Design review of a minibinder against a START-like domain-containing protein

The target is a START-like domain-containing protein from Flavobacteriales.

Target sequence: MAKTKVHFEYPMHCQSEILYEYLASAEGLAEWFAEEVVEKGDDFYFSWNGGEPEKATMIRYKPESFVRYRWEVDEGTKNFFEMTIVIDEITNDLSLNITDFADEGDEEEVKQYWDNLIENLQIKLGAA

Starting binder sequence: DRSRSLTPEEAVEFFKEKFPSLYRKVLEAIEEAAGGSEDLEREYSRAFGRALAKASRNGPNPSKLYRAAKVFLHRLERQ

All structures and mutation effects here are inferred from computational predictions rather than measured.

Bottom line on Phe19Ala + Asn61Tyr + Arg75Ala: much poorer predicted binding than the starting design. Binder Phe19 originally rests against target Glu109, and binder Arg75 forms a salt bridge with target Glu52. Alanine removes both the ring and the charge, while tyrosine adds bulk to a loop that only grazes target Asn116 and Asn120. The variant cannot be placed reliably, so its new contacts are unknown.

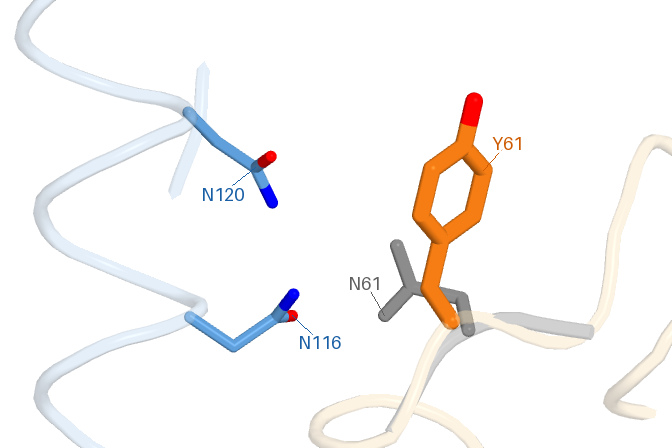
Asn61Tyr on the earlier pose near target Asn116 and Asn120, with the old side chain gray, the new one orange and target residues blue. Only one of the repeated predictions is pictured each time, with dashes for its possible hydrogen bonds; some don't hold up in repeat predictions, and the text doesn't count them.

Model output for Phe19Asp + Ser21Gly + Lys54Leu: severely impaired binding, with no dependable pose. Aspartate puts a negative charge near target Glu109, and glycine removes the hydroxyl that hydrogen-bonds to target Asp106. Either could hurt. Binder Lys54 meets target Asn49 through a backbone hydrogen bond, making leucine's effect harder to judge.

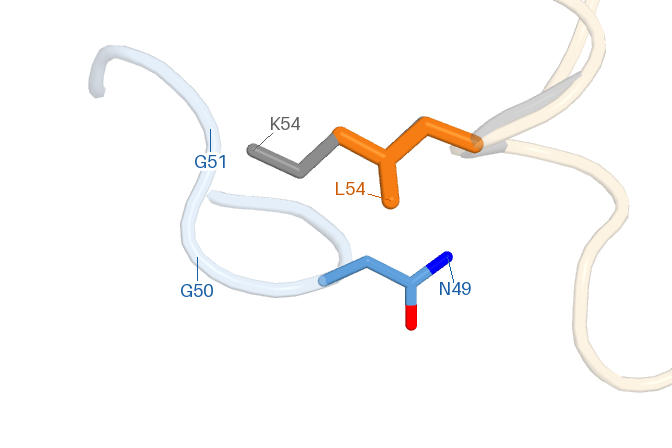
Lys54Leu on the earlier pose, with target Asn49, Gly50 and Gly51.

If Phe19Asn + Lys25Phe + Lys64His is made, binding is expected to be far poorer. Binder Lys25 pairs with target Asp103 and Asp106, while binder Lys64 pairs with target Glu35 and lies against Trp48. No convincing complex emerges, plausibly because these acidic sites lose their positive partners.

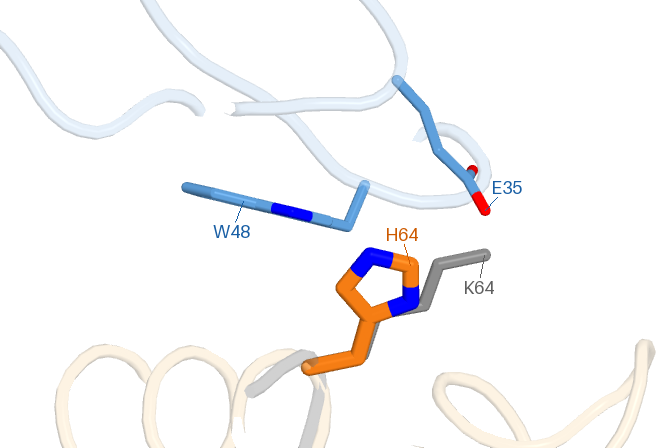
Lys64His on the earlier pose, with target Glu35 and Trp48.

In the Phe19Ile + Ser63Asp + Lys64His variant, predicted recognition of the target is far poorer than in the running best. Ser63, early in the binder's fourth helix, nestles among target Tyr113, Asn116 and Leu117 and hydrogen-bonds to Asn116. Burying a charge there may be costly, though the new pose is uncertain and the other mutations also alter contact residues.

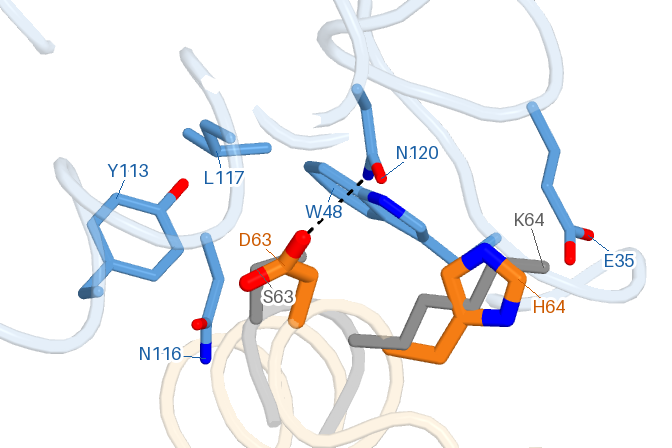
Ser63Asp + Lys64His with target Glu35, Trp48, Tyr113, Asn116 and Leu117.

Logged Lys54His + Ala55Asn + Pro62Tyr. Predicted affinity: greatly worsened. Lys54 and Ala55, in the binder's third helix, lie beside target Asn49, and binder Pro62 leans on target Asn116. Proline often suits the start of a helix, so tyrosine might disturb the local shape, but there is no trustworthy pose to check this against.

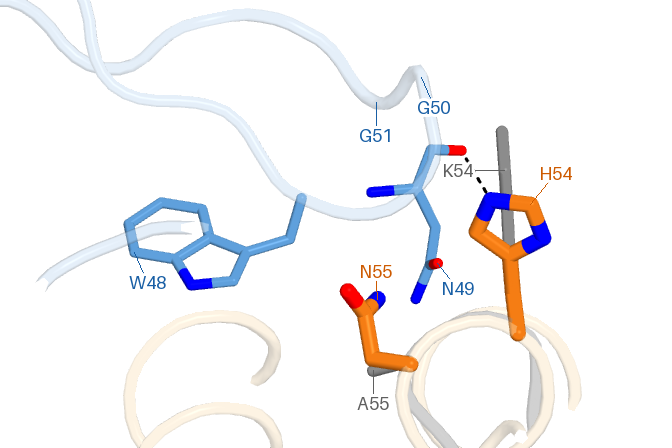
Lys54His + Ala55Asn with target Trp48, Asn49, Gly50 and Gly51.

Bottom line on Phe19Asn + Ser63Asn + His74Phe: much poorer modelled binding, with placement unresolved. The binder loses the ring beside target Glu109 and swaps the one against target Val73. Asparagine at binder position 63 is neutral, so any harm there would more likely come from size than from charge.

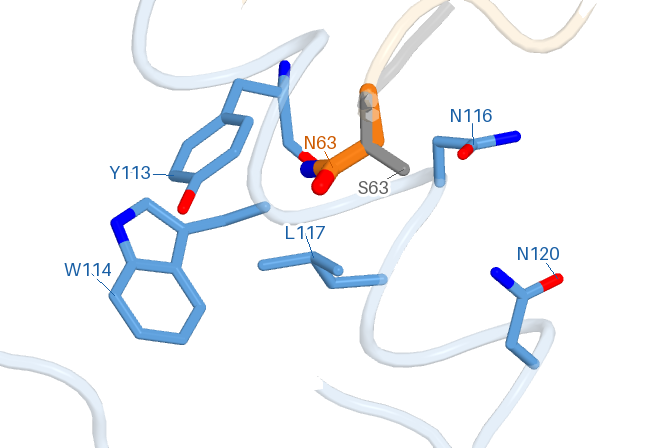
Ser63Asn on the earlier pose, with target Tyr113, Asn116 and Leu117.

Model output for Phe19Gln + Asn61Thr + Arg67Val: severely impaired binding and no settled pose. Arg67, in the binder's fourth helix, lies against target Trp48, Trp71 and Tyr113 and forms a salt bridge with Glu54. Arginine's flat, charged tip suits both aromatic rings and carboxylates, whereas valine has neither the reach nor the charge.

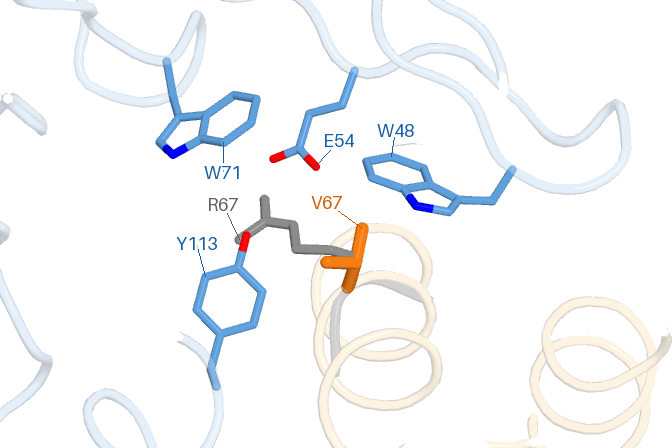
Arg67Val on the earlier pose, with target Trp48, Glu54, Trp71 and Tyr113.

If Lys18Ile + Lys25Arg + Arg67Glu is made, binding is predicted to be far poorer. Binder Lys18 only brushes the target, and Lys25Arg keeps its charge. Suspicion therefore falls on Arg67Glu, which would set an acid against target Glu54, although the variant's own contacts cannot be established.

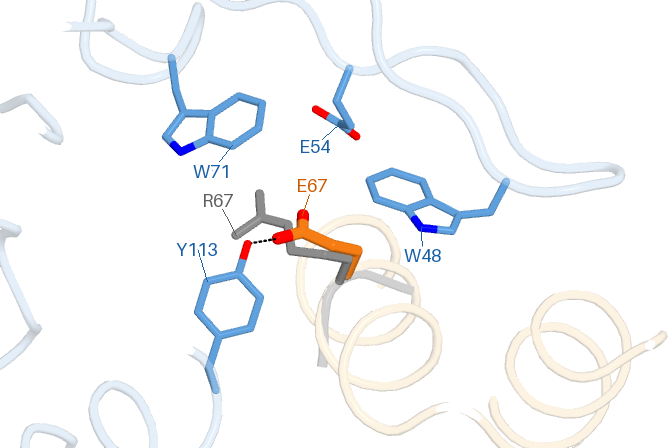
Arg67Glu with target Trp48, Glu54, Trp71 and Tyr113.

In the Ser21Arg + Arg57Lys + Ser63Ala variant, predicted recognition improves over the running best. Arg21, in the binder's second helix, replaces serine's hydrogen bond to target Asp106 with a salt bridge. It also bonds to the backbone of target Gly105 and lies along Gly105 and Glu109. Binder Lys57 still touches target Asn49, while binder Ala63 keeps its packing and backbone bond but gives up the side-chain bond to target Asn116. The arginine is the likeliest source of the gain, though it is not tested alone. All three mutations are carried into the new running best.

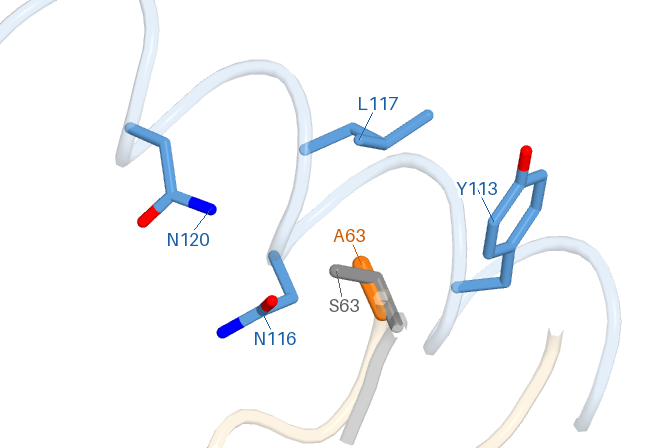
Ser63Ala with target Tyr113, Asn116, Leu117 and Asn120.

Logged Lys18Glu + Arg67Val + His74Arg. Computed affinity: greatly worsened, with no credible docking. Valine again removes the binder arginine from the target's aromatic cluster and Glu54. A repeated drop with different companion mutations strengthens the case for that arginine without proving it.

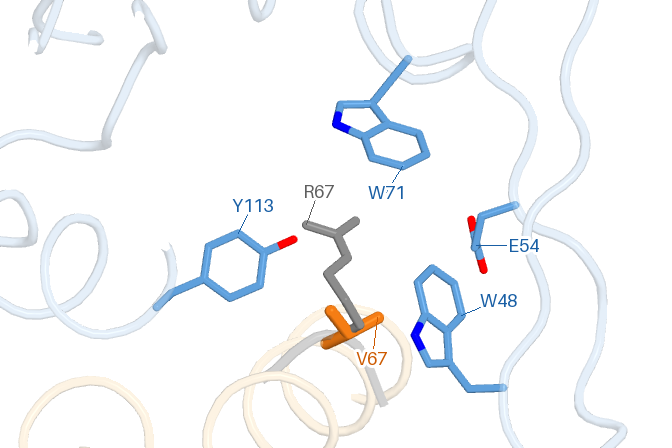
Arg67Val with target Trp48, Glu54, Trp71 and Tyr113.

Bottom line on Lys18Ala + Lys25Tyr + Pro62Ser: much poorer predicted binding. Tyrosine cannot reproduce the salt bridges from binder Lys25 to target Asp103 and Asp106, and serine replaces the rigid ring against target Asn116. With the complex poorly defined, either loss could be responsible.

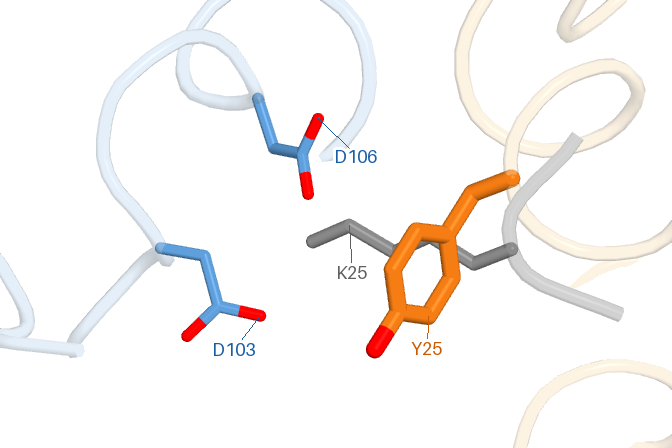
Lys25Tyr with target Asp103 and Asp106.

Model output for Phe19Arg + Ala63Leu + Arg75Tyr: severely impaired binding, with no reliable placement. In the running best, Phe19 touches target Tyr113 as well as Glu109. This variant gives up that ring and the salt bridge to target Glu52, and leucine probably crowds the site against the target helix.

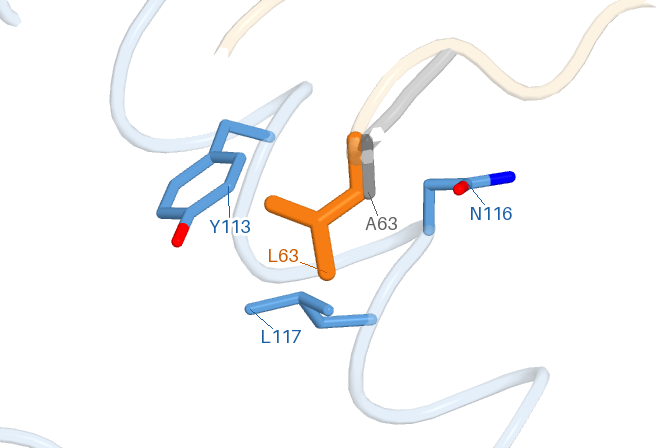
Ala63Leu on the earlier pose, with target Tyr113, Asn116 and Leu117.

If Pro62Leu + Ala63Gly + Tyr66Arg is made, binding is expected to be far poorer. Binder Tyr66 normally lies against target Tyr113, a ring-to-ring contact that arginine would change. Losing proline and adding flexible glycine may also loosen the start of the binder's fourth helix, though the pose is too uncertain to tell.

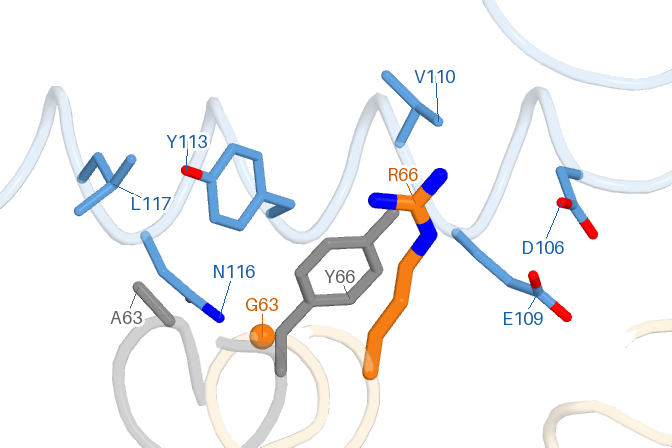
Ala63Gly + Tyr66Arg with target Glu109, Val110, Tyr113, Asn116 and Leu117.

In the Lys18Gln + Tyr66Ile + His74Arg variant, modelled recognition is far poorer than in the running best. Isoleucine is hydrophobic but lacks the broad face that tyrosine offers target Tyr113. No clear pose results, and replacing the binder histidine beside target Val73 could also contribute.

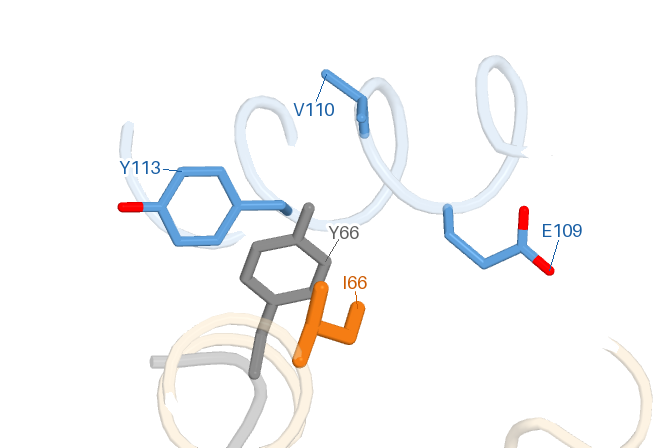
Tyr66Ile with target Glu109, Val110 and Tyr113.

Logged Lys64Ser + Arg67Gln + Arg78Pro. Predicted affinity: worsened. Binder Ser64 loses hold of target Glu35 and Trp48. Binder Gln67 still touches target Trp48 and hydrogen-bonds to Tyr113, but no longer engages Glu54 or Trp71. The missing salt bridges are a plausible cause. Binder position 78 makes no lasting contact before or after, although proline could fray the helix end.

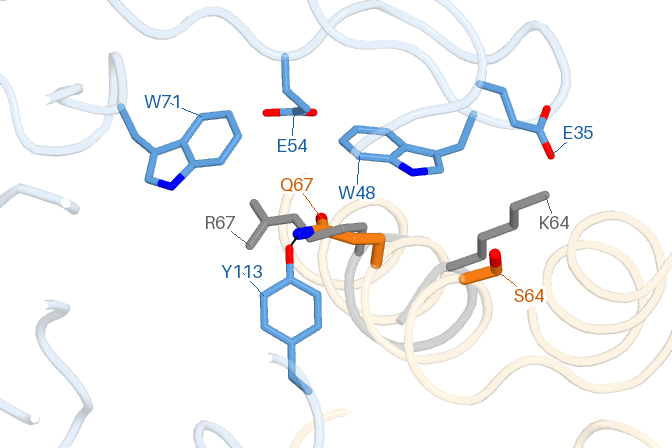
Lys64Ser + Arg67Gln with target Glu35, Trp48, Glu54, Trp71 and Tyr113.

Bottom line on Lys25Asn + Ala63Ile + Tyr66Gln: poorer predicted binding, in a different pose. Binder Asn25 loses the bridges to target Asp103 and Asp106 and merely skims Asn49. Binder Ile63 now lies against target Trp48, Glu54 and Trp71, while binder Gln66 touches target Trp48 and hydrogen-bonds to Tyr113. The shift may reflect a lost charged anchor, a poor fit for isoleucine at the old site, or both.

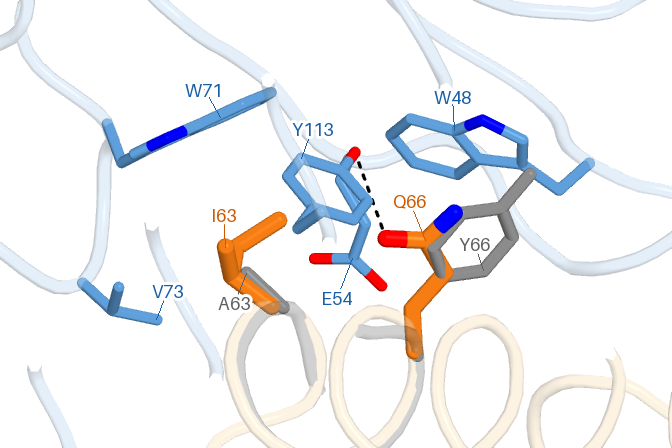
Ala63Ile + Tyr66Gln with target Trp48, Glu54, Trp71 and Tyr113, the old binder overlaid on the new pose.

Model output for Lys54Arg + Ala63Thr + Arg75Lys: impaired binding. The two exchanges between basic residues preserve their contacts with target Asn49 and Glu52. Binder Thr63 still sits against target Tyr113, Asn116 and Leu117 but loses the backbone hydrogen bond to Asn116, suggesting that even a small branched side chain fits awkwardly.

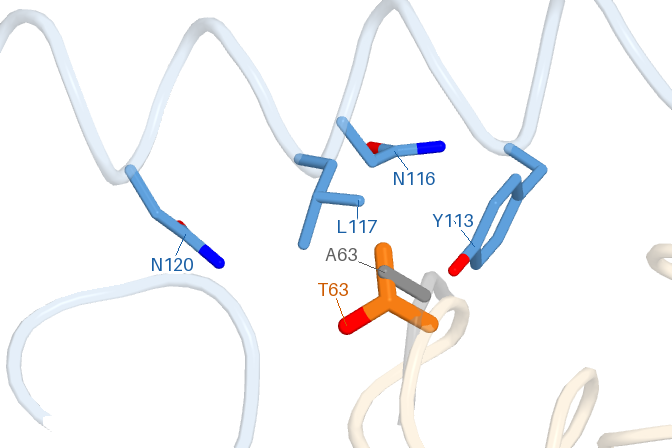
Ala63Thr with target Tyr113, Asn116, Leu117 and Asn120.

If Pro8Glu + Asn61Asp + Ala63Ser is made, binding is predicted to be better. In the binder's loop, Asp61 turns a glancing approach into hydrogen bonds with target Asn116 and Asn120, whose amides are natural donors to a carboxylate. Restored binder Ser63 hydrogen-bonds to target Asn116 and the backbone of Tyr113 and Leu117, though alanine's packing and backbone bond with Asn116 are gone. Binder position 8, in the first helix, has no persistent target contact either way. The new hydrogen bonds may explain the gain, but no mutation is isolated. All three are kept.

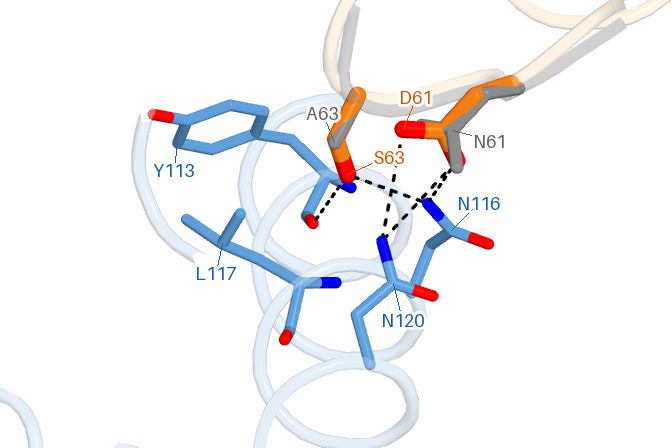
Asn61Asp + Ala63Ser with target Tyr113, Asn116, Leu117 and Asn120.

This variant is the best overall, with a confidently modelled interface and far better predicted binding than the start. It carries Pro8Glu + Ser21Arg + Arg57Lys + Asn61Asp, with position 63 back at serine.

Final binder sequence: DRSRSLTEEEAVEFFKEKFPRLYRKVLEAIEEAAGGSEDLEREYSRAFGRALAKASKNGPDPSKLYRAAKVFLHRLERQ

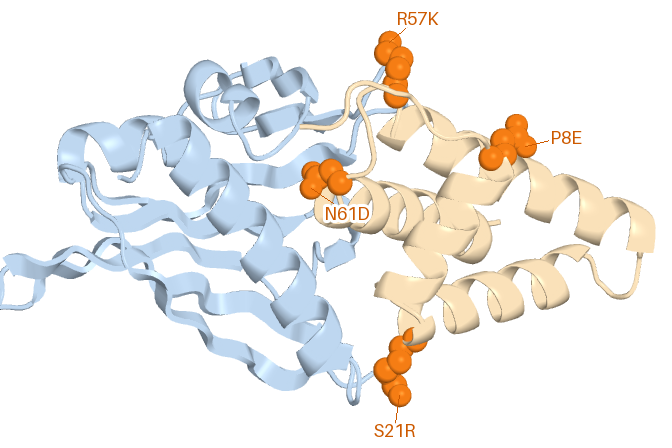
The whole final complex, with the target pale blue, the binder pale orange and side chains that differ from the start as orange spheres.

The predictions favor a binder that meets this target's acids with positive charge: Arg21 and Lys25 at the target's Asp103 and Asp106 patch, Lys64 at target Glu35, and Arg75 at target Glu52. Binder Arg67 appears central, pairing with target Glu54 while lying against Trp48, Trp71 and Tyr113. Along the target helix, the favored binder has aromatic rings at 19 and 66, a hydrogen-bond acceptor such as aspartate at 61, proline at 62, and serine or alanine at 63. Binder His74 adds packing against target Val73.

The predictions argue against removing or reversing those positive charges, stripping the aromatic rings, or placing anything larger than serine at binder position 63, where glycine is also suspect. Because every variant combines mutations, each of these preferences remains an inference.